Side-chain preferences of a minibinder against a DUF6933 protein

The target is a DUF6933 domain-containing protein from Bacteroidota, and the sequence used here may represent one domain of it.

Target sequence: MSTPIHTSKKLEKLVKRLIVADHNYEHGMLGKWNATIFYVDRKKCWLISNARTQYNVILPDITSKDLKNIDNIFCETLYGQLLYDGIITDFDKLCNIIGNLIFLPTDNDRKTTGFQNHRIADLEWWKHEFGSLENMPFKDLTNRLNYSPIHIGESHKMSDYTDAIKEMKKLLN

The binder is a helical miniprotein of 79 residues.

Starting sequence: MKREDREKIRKEILESIKKLLKAITEAIKHFDSESADIIKRFIKRVKFALSSKNIDYLLYTLYELEFMLKVLEREIAKQ

A model of the two together, with the target as the first chain:
């Protein structure tokens, strides 16, 4: 089982040797994710977002040394974030669903990458509360992103407002 | 674009955001606790964005407010 991660142009440059050609992606239970990079105190942080649910995972301070273990880092961080967000799951089951990460060039998913850009802007302004990377409560900040209302669909109905936590609960059920 | 013009545009966007935020806030009383919670969470995020100097971010915020207000007005009209 494998999880496709489509990289932004910024992130692609950093993980160039891990990028594979556009390939028959395995449609795992969670589908594809989009990943991009943002900076806090000149340190590289990854924002990884599920394209179906808009669920976010932040990997703080990722260096070239971390790339050898990036599959484990992602799965452990996702598991921790799901628990923090009140989504009960089994670690071994989740990691089997995720499997290995397959890094791909951008898929030009403007919806997901558009959400990511606005989420990064939110994070940049929320930093005012904490002052430094070491003091940023990334699980709590990611929870704020995942709890933030999003509108799904083309109707103008209040029932079409949801959030990434609710949608991820549905997807994992 | 001149600095003067960019600051004038930012102030106009912020004024619009504040007007819509007031309207959305006043609409809360028309909704049940679940919907009111969604609206309150949205308001909290928008209020935090108001200190931004990023015009594109503020324009996106304005779009989100306009969209939510349309949703709220439709729901109220159905009551």
């Amino acid at each position: 089982m494998s999880t496709p991660i489509h990289t932004s142009k910024k992130l692609e440059k950093l993980v160039k040797r891990l990028i594979v050609a556009d390939h028959n992606y395995e449609h795992g239970m969670l589908g594809k994710w989009n990943a991009t990079i943002f900076y806090v105190d000149r340190k590289k942080c990854w924002l990884i977002s599920n394209a179906r649910t808009q669920y976010n995972v932040i990997l703080p301070d990722i260096t070239s040394k971390d790339l050898k273990n990036i599959d484990n880092i992602f799965c452990e961080t996702l598991y921790g974030q799901l628990l923090y967000d009140g989504i009960i799951t089994d670690f071994d089951k989740l990691c089997n669903i995720i499997g290995n990460l397959i890094f791909l060039p951008t898929d030009n998913d403007r919806k997901t990458t558009g959400f990511q850009n606005h989420r990064i802007a939110d994070l940049e302004w929320w930093k005012h509360e904490f002052g430094s990377l070491e003091n940023m409560p990334f699980k709590d900040l990611t929870n704020r992103l995942n709890y933030s209302p999003i509108h799904i669909g083309e109707s103008h109905k209040m029932s079409d407002y949801t959030d990434a936590i609710k949608e991820m609960k549905k997807l994992l059920n | 674009m001149k600095r003067e013009d960019r600051e004038k545009i930012r102030k106009e966007i912020l004024e619009s955001i504040k007007k819509l935020l007031k309207a959305i806030t006043e609409a809360i009383k028309h909704f049940d606790s679940e919907s009111a919670d969604i609206i309150k969470r949205f308001i909290k995020r928008v209020k935090f964005a108001l200190s931004s100097k990023n015009i594109d971010y503020l324009l996106y915020t304005l779009y989100e407010l306009e969209f939510m207000l349309k949703v709220l007005e439709r729901e109220i009209a159905k009551q």

The site combines a helical face of the target, bearing H118, A121, D122, W125, W126 and E129, with a stretch running from R144 to K166 that is largely loop and includes P149, H151, H156, M158 and Y161. The binder meets it mainly with its second and third helices. Throughout, residues numbered above 100 belong to the target and the rest to the binder. All structures and binding outcomes are computational estimates, and none has been measured. Each trial modifies the reference, meaning the best design so far, and is compared with it.

1. The combination of S35W, Y57H and F67Q is predicted to bind far more weakly. In the reference, S35 on helix 2 rests against M158. On helix 3, Y57 lies against A121, D122 and W125 and hydrogen bonds to D122, while F67 packs against H151 and H156. The variant has no reliably placed complex, so its contacts cannot be read. Added bulk at 35, shorter reach at 57 and loss of the ring at 67 could each contribute, and the trial cannot separate them. The starting design remains the reference.

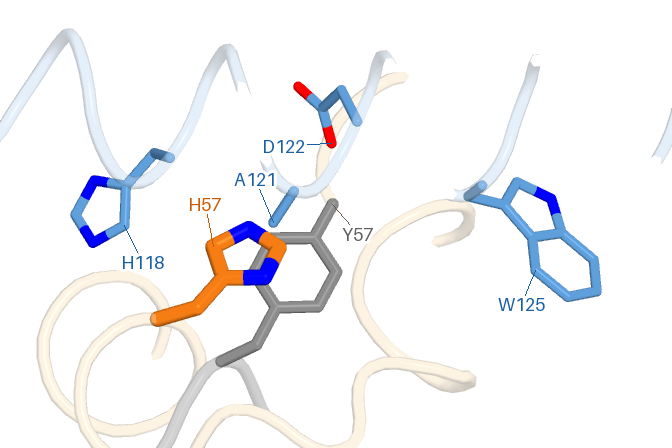
Y57H beside target residues H118, A121, D122 and W125, with the old side chain in gray, the new one in orange and the target's residues in blue. Here and below, any dashes link polar atoms that lie close in one sampled model; the description keeps to bonds found in a majority of the models.

2. V71S leaves the modelled interaction about as strong as before. From helix 3, valine touches H156, K157, M158 and Y161, whereas serine reaches only H156 and M158. Binder residues F67 and K70 pick up contacts with S155 and H156, respectively, while the S35–M158 and F48–E129 contacts and the hydrogen bond from E75 to the M158 backbone disappear. These changes may roughly cancel, suggesting that a small polar side chain can serve here. The substitution is not kept at this point.

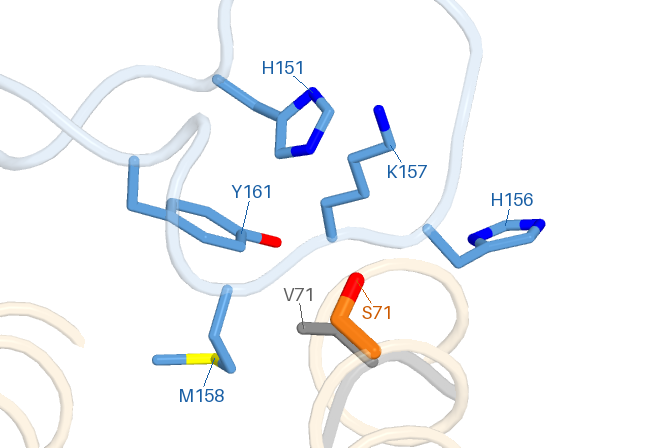
V71S among target residues H151, H156, K157, M158 and Y161.

3. Together, R41L, F42L and S51Y come out far behind in the prediction. R41 on helix 2 forms a salt bridge with D163, hydrogen bonds to the Y147 backbone and packs against Y147 and P149. Its neighbour F42 only grazes P149, and S51, in the following loop, only grazes W125. Leucine cannot supply the arginine's polar bonds, and tyrosine may crowd the loop. With three substitutions and no dependable pose, however, neither explanation is established. All three are discarded.

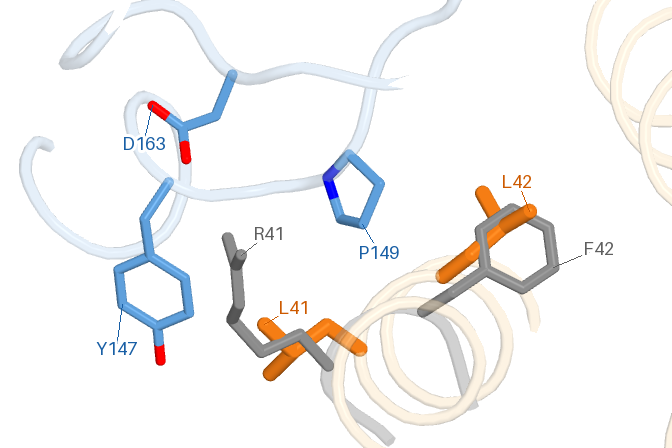
R41L and F42L near target residues Y147, P149 and D163.

4. With F48Q, predicted binding is essentially unchanged. The phenylalanine on helix 2 packs against W125, W126 and E129. Glutamine gives up that packing and instead shows a hydrogen bond to W125 involving the backbone; elsewhere, S35 loses touch with M158. A large hydrophobic ring therefore seems dispensable at this position, perhaps because a polar contact compensates. The reference retains F48.

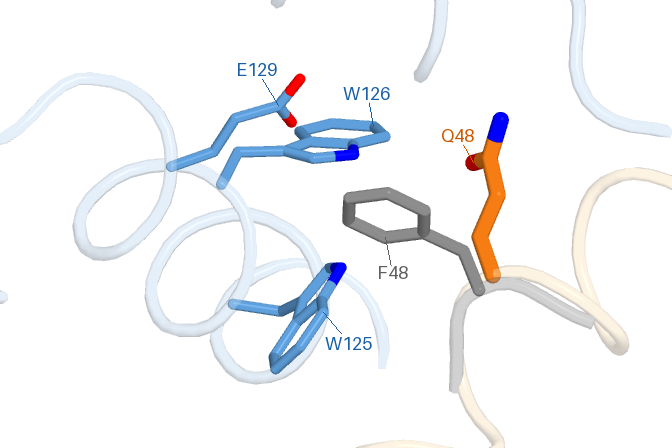
F48Q next to target residues W125, W126 and E129.

5. E34Q makes no appreciable difference in the prediction. E34, on helix 2, has only a marginal contact with K166, and glutamine has no persistent contact with the target. Although glutamate and lysine carry opposite charges, this pair is probably too loosely associated for neutralising the glutamate to matter. The substitution is not adopted.

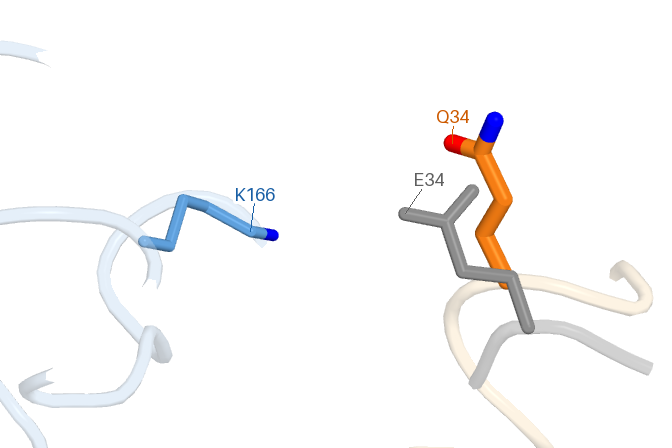
E34Q and target residue K166.

6. F48H is predicted to bind more tightly. Histidine keeps phenylalanine's packing against W126, makes the backbone hydrogen bond with W125 seen for glutamine, and adds a hydrogen bond to E129. The S35–M158 contact is again lost. A flat ring that can donate a hydrogen bond plausibly suits a patch where tryptophans adjoin a carboxylate: phenylalanine offers no polar group, while glutamine has no ring and does not engage E129 in the model. The F48H design becomes the reference.

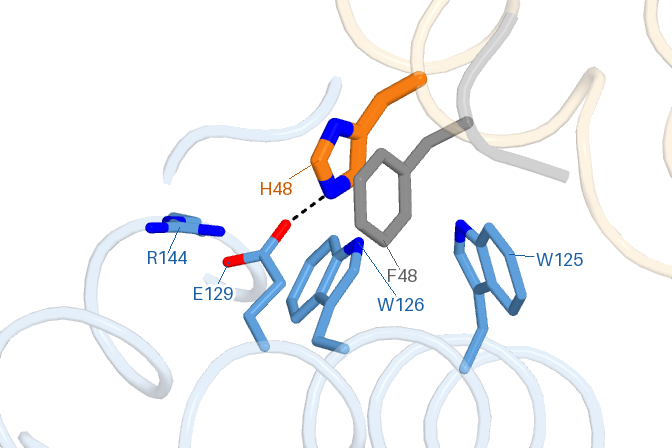
F48H with target residues W125, W126, E129 and R144.

7. With Y60M, the modelled interaction gets stronger. Tyrosine at this helix 3 position packs against H118, and methionine touches both H118 and A121. Its flexible, nonpolar side chain may follow the surface of the target helix more closely than a rigid ring and so reach the small alanine. Y60M is carried forward alongside F48H.

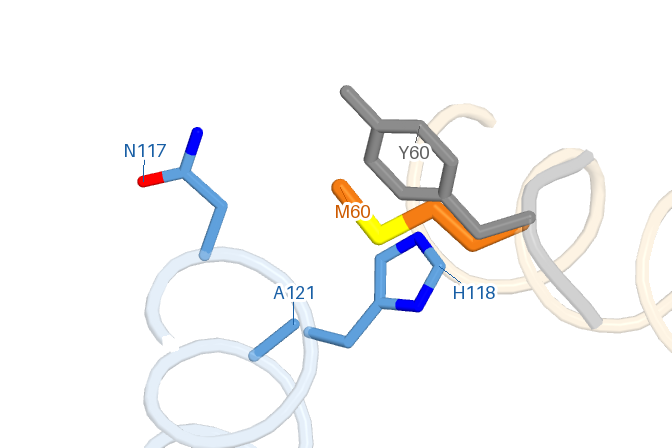
Y60M beside target residues N117, H118 and A121.

8. E64W is expected to hurt binding severely. E64 lies one turn along helix 3 from M60 and also rests against H118. With tryptophan in its place, the prediction fails to settle on a credible pose. The indole may be too large for the space, or the acidic group may be needed beside the histidine, but no new contacts are available to decide between these readings. E64 stays.

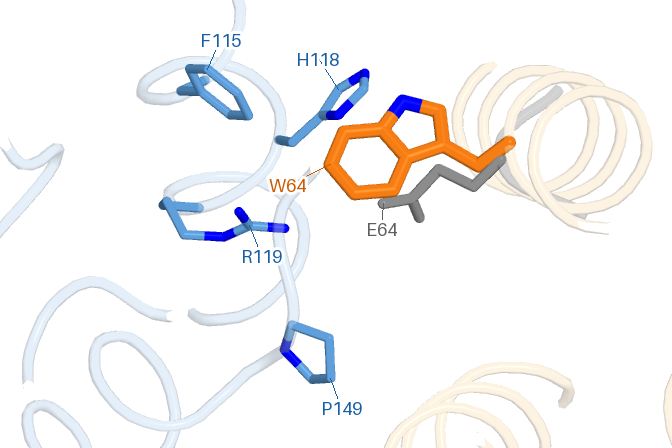
E64W laid onto the reference pose, with target residues F115, H118, R119 and P149.

9. F31R comes out level with the reference in the prediction. F31, in the loop before helix 2, packs against M158, which arginine scarcely reaches. The hydrogen bond between binder R45 and target S148 also goes. The contacts do not show what offsets these losses, and the ring at 31 may simply contribute little. The reference is unchanged.

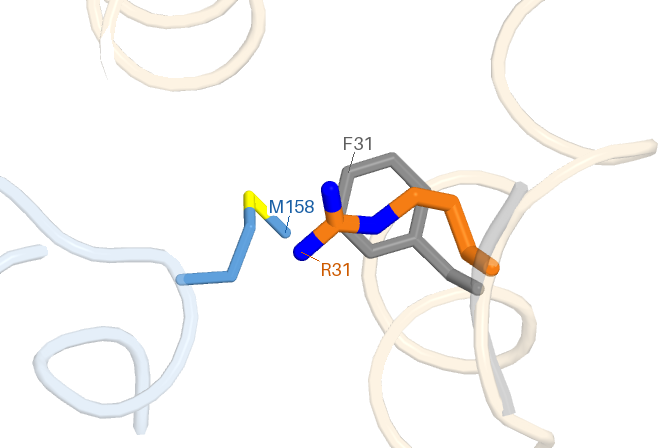
F31R near target residue M158.

10. T61Y, V71S and R74N, all on helix 3, together come out ahead in the prediction. T61 has no lasting target contact, whereas tyrosine packs against H118 and hydrogen bonds to both H118 and D122. S71 again keeps H156 and M158 from valine's wider set of neighbours. R74 merely brushes H156, but the shorter asparagine hydrogen bonds to its backbone. On helix 2, F42 now packs against P149, and R45 leaves the vicinity of the like-charged R119 to touch W126 and bond to the R144 backbone. The I38–M158 contact and the bond from E75 to the M158 backbone are lost. Because V71S alone was neutral in an earlier background, the new bonds at 61 and 74 are plausible sources of the gain, though neither substitution is isolated. All three enter the reference.

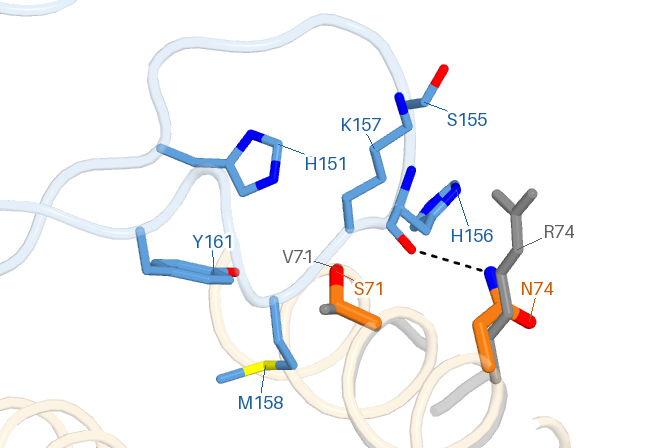
V71S and R74N with target residues H151, S155, H156, K157, M158 and Y161.

11. The S71G variant is predicted to bind more weakly. Serine packs against H156 and M158, while glycine makes only glancing contact with H156. The M68–Y161 and N74–H156 hydrogen bonds are lost, as is R41's packing on P149, and R45 moves back towards R119. New I39–Y161 and H48–W125 contacts evidently do not compensate. Since valine and serine both serve here, a modest side chain seems needed to support the target loop; glycine may also loosen helix 3. S71 is retained.

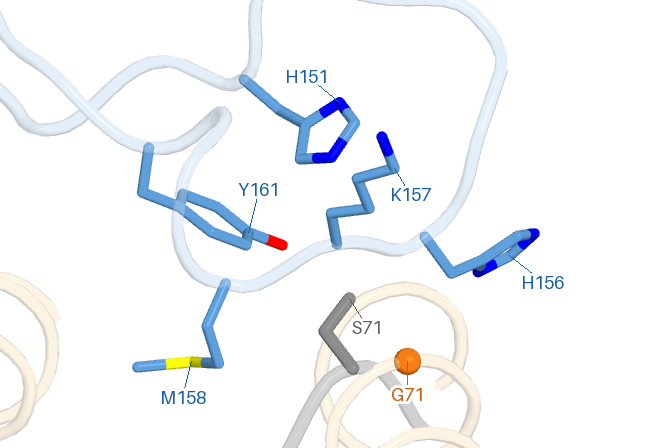
S71G among target residues H151, H156, K157, M158 and Y161.

12. With S51V, the modelled interaction gets much weaker. Serine and valine at this loop position both pack against W125, so the direct contact does not explain the result. Elsewhere, H48 loses its hydrogen bond to E129, and R45 leaves W126 and the R144 backbone for a salt bridge with D122, close to the positive R119. The branched valine may alter the loop or the seating of helix 2 enough to disturb these neighbours. The reference keeps S51.

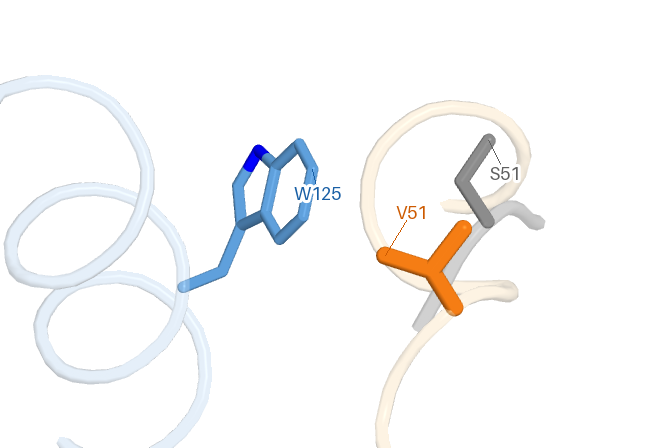
S51V against target residue W125.

13. D5I, S16T and M68L as a group fall behind in the prediction. Positions 5 and 16, on helix 1, have no consistent target contact before or after. On helix 3, M68 packs against Y161 and shares a backbone hydrogen bond with it; leucine packs against both M158 and Y161 but lacks the bond. Its branched shape may shift the fit against the target loop, although an indirect effect from helix 1 cannot be excluded. None of the three is kept.

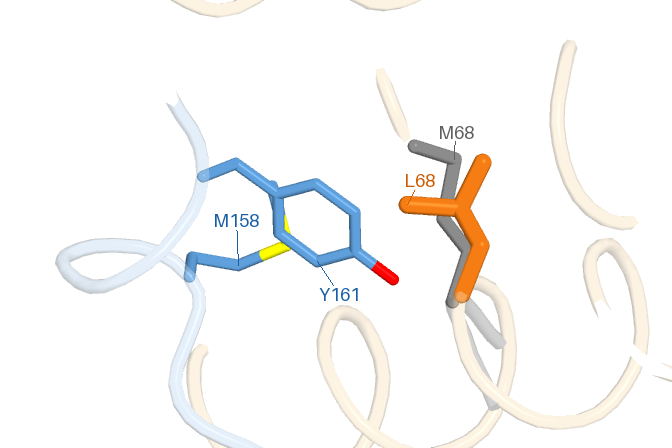
M68L beside target residues M158 and Y161.

14. F67Y is expected to hurt binding. Tyrosine preserves phenylalanine's packing against H151 and H156 and adds hydrogen bonds to H151 and the S155 backbone, while H48 gains one to W125. However, the R41–P149 and S71–M158 contacts and the M68–Y161 hydrogen bond are lost. Accommodating the hydroxyl may displace the binder relative to the target loop, so that the new bonds cost more than they return. F67 remains.

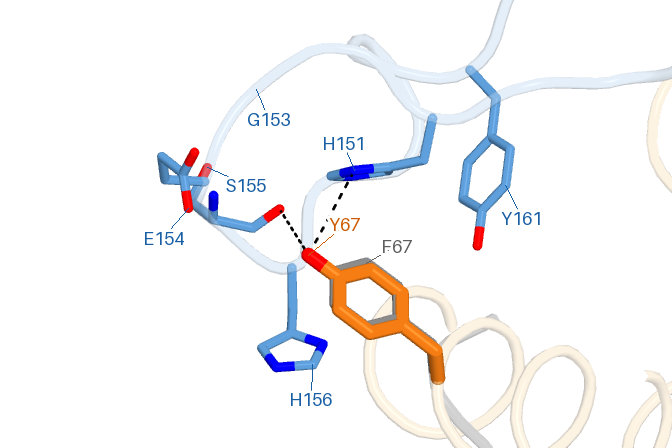
F67Y with target residues H151, G153, E154, S155, H156 and Y161.

15. E73Q has no clear effect on predicted binding. Neither glutamate nor glutamine at this helix 3 position maintains a contact with the target, consistent with a charge that lies outside the interface. The substitution is not carried forward.

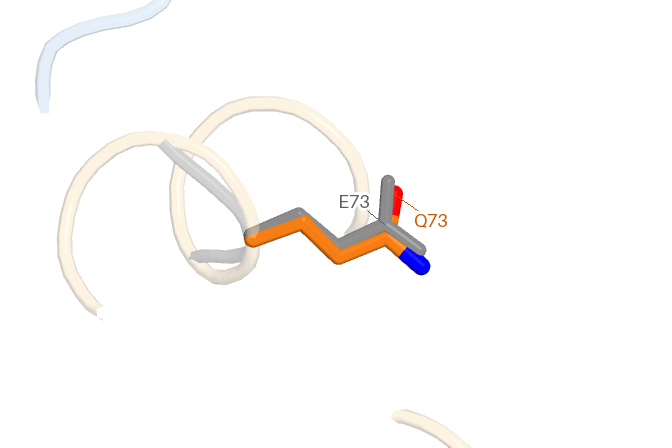
E73Q, with no target residue close enough to be drawn.

16. Y61K is predicted to bind far more weakly. Lysine forms a salt bridge with D122 but gives up tyrosine's packing on H118 and its hydrogen bonds to H118 and D122. Binder I38 also loses contact with Y161. A flexible charged side chain appears to be a poor replacement for a ring that covers the histidine while bonding to both residues. This supports a role for Y61 in the gain of trial 10, although lysine may carry a penalty of its own. Y61 is kept.

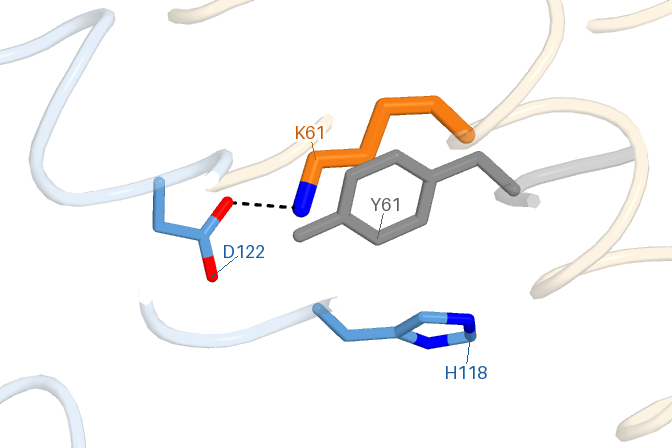
Y61K next to target residues H118 and D122.

The best design overall is that of trial 10, which differs from the start by F48H, Y60M, T61Y, V71S and R74N. It is predicted to bind far more tightly than the starting design, and its interface is modelled with confidence.

Final sequence: MKREDREKIRKEILESIKKLLKAITEAIKHFDSESADIIKRFIKRVKHALSSKNIDYLLMYLYELEFMLKSLENEIAKQ

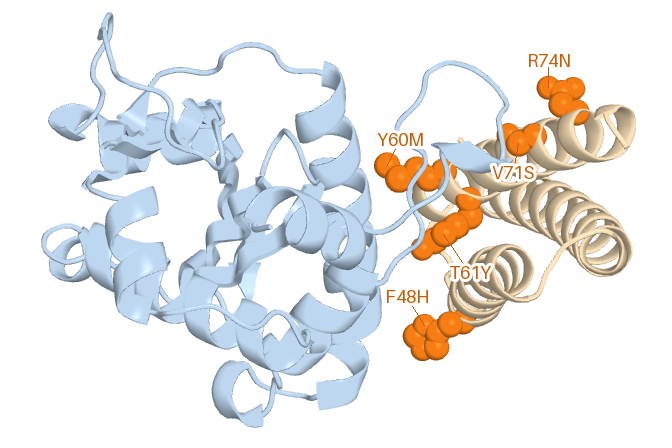
The final complex, with the target in pale blue, the binder in pale orange and the side chains that differ from the start as orange spheres.

Against the target's helical face, the predictions favor rings that can also hydrogen bond: histidine at binder position 48 for W125 and E129, and tyrosine at 61 for H118 and D122. They also favor flexible methionine at 60 and glutamate at 64, both beside H118, and serine at 51 against W125. Along the target's loops, they favor phenylalanine at 67 between H151 and H156, and a modest side chain such as serine at 71. Y57, R41, M68 and N74 make well-defined contacts with D122, D163, Y161 and H156, respectively, but were varied only in combination, and R45, which bonds to R144 and S148, was never varied. Positions 31, 34 and 73 tolerate the substitutions tried. The predictions argue against tryptophan at 64, valine at 51, lysine at 61, glycine at 71 and tyrosine at 67, and they suggest that an added salt bridge or hydrogen bond is of little value when it comes at the expense of the surrounding fit.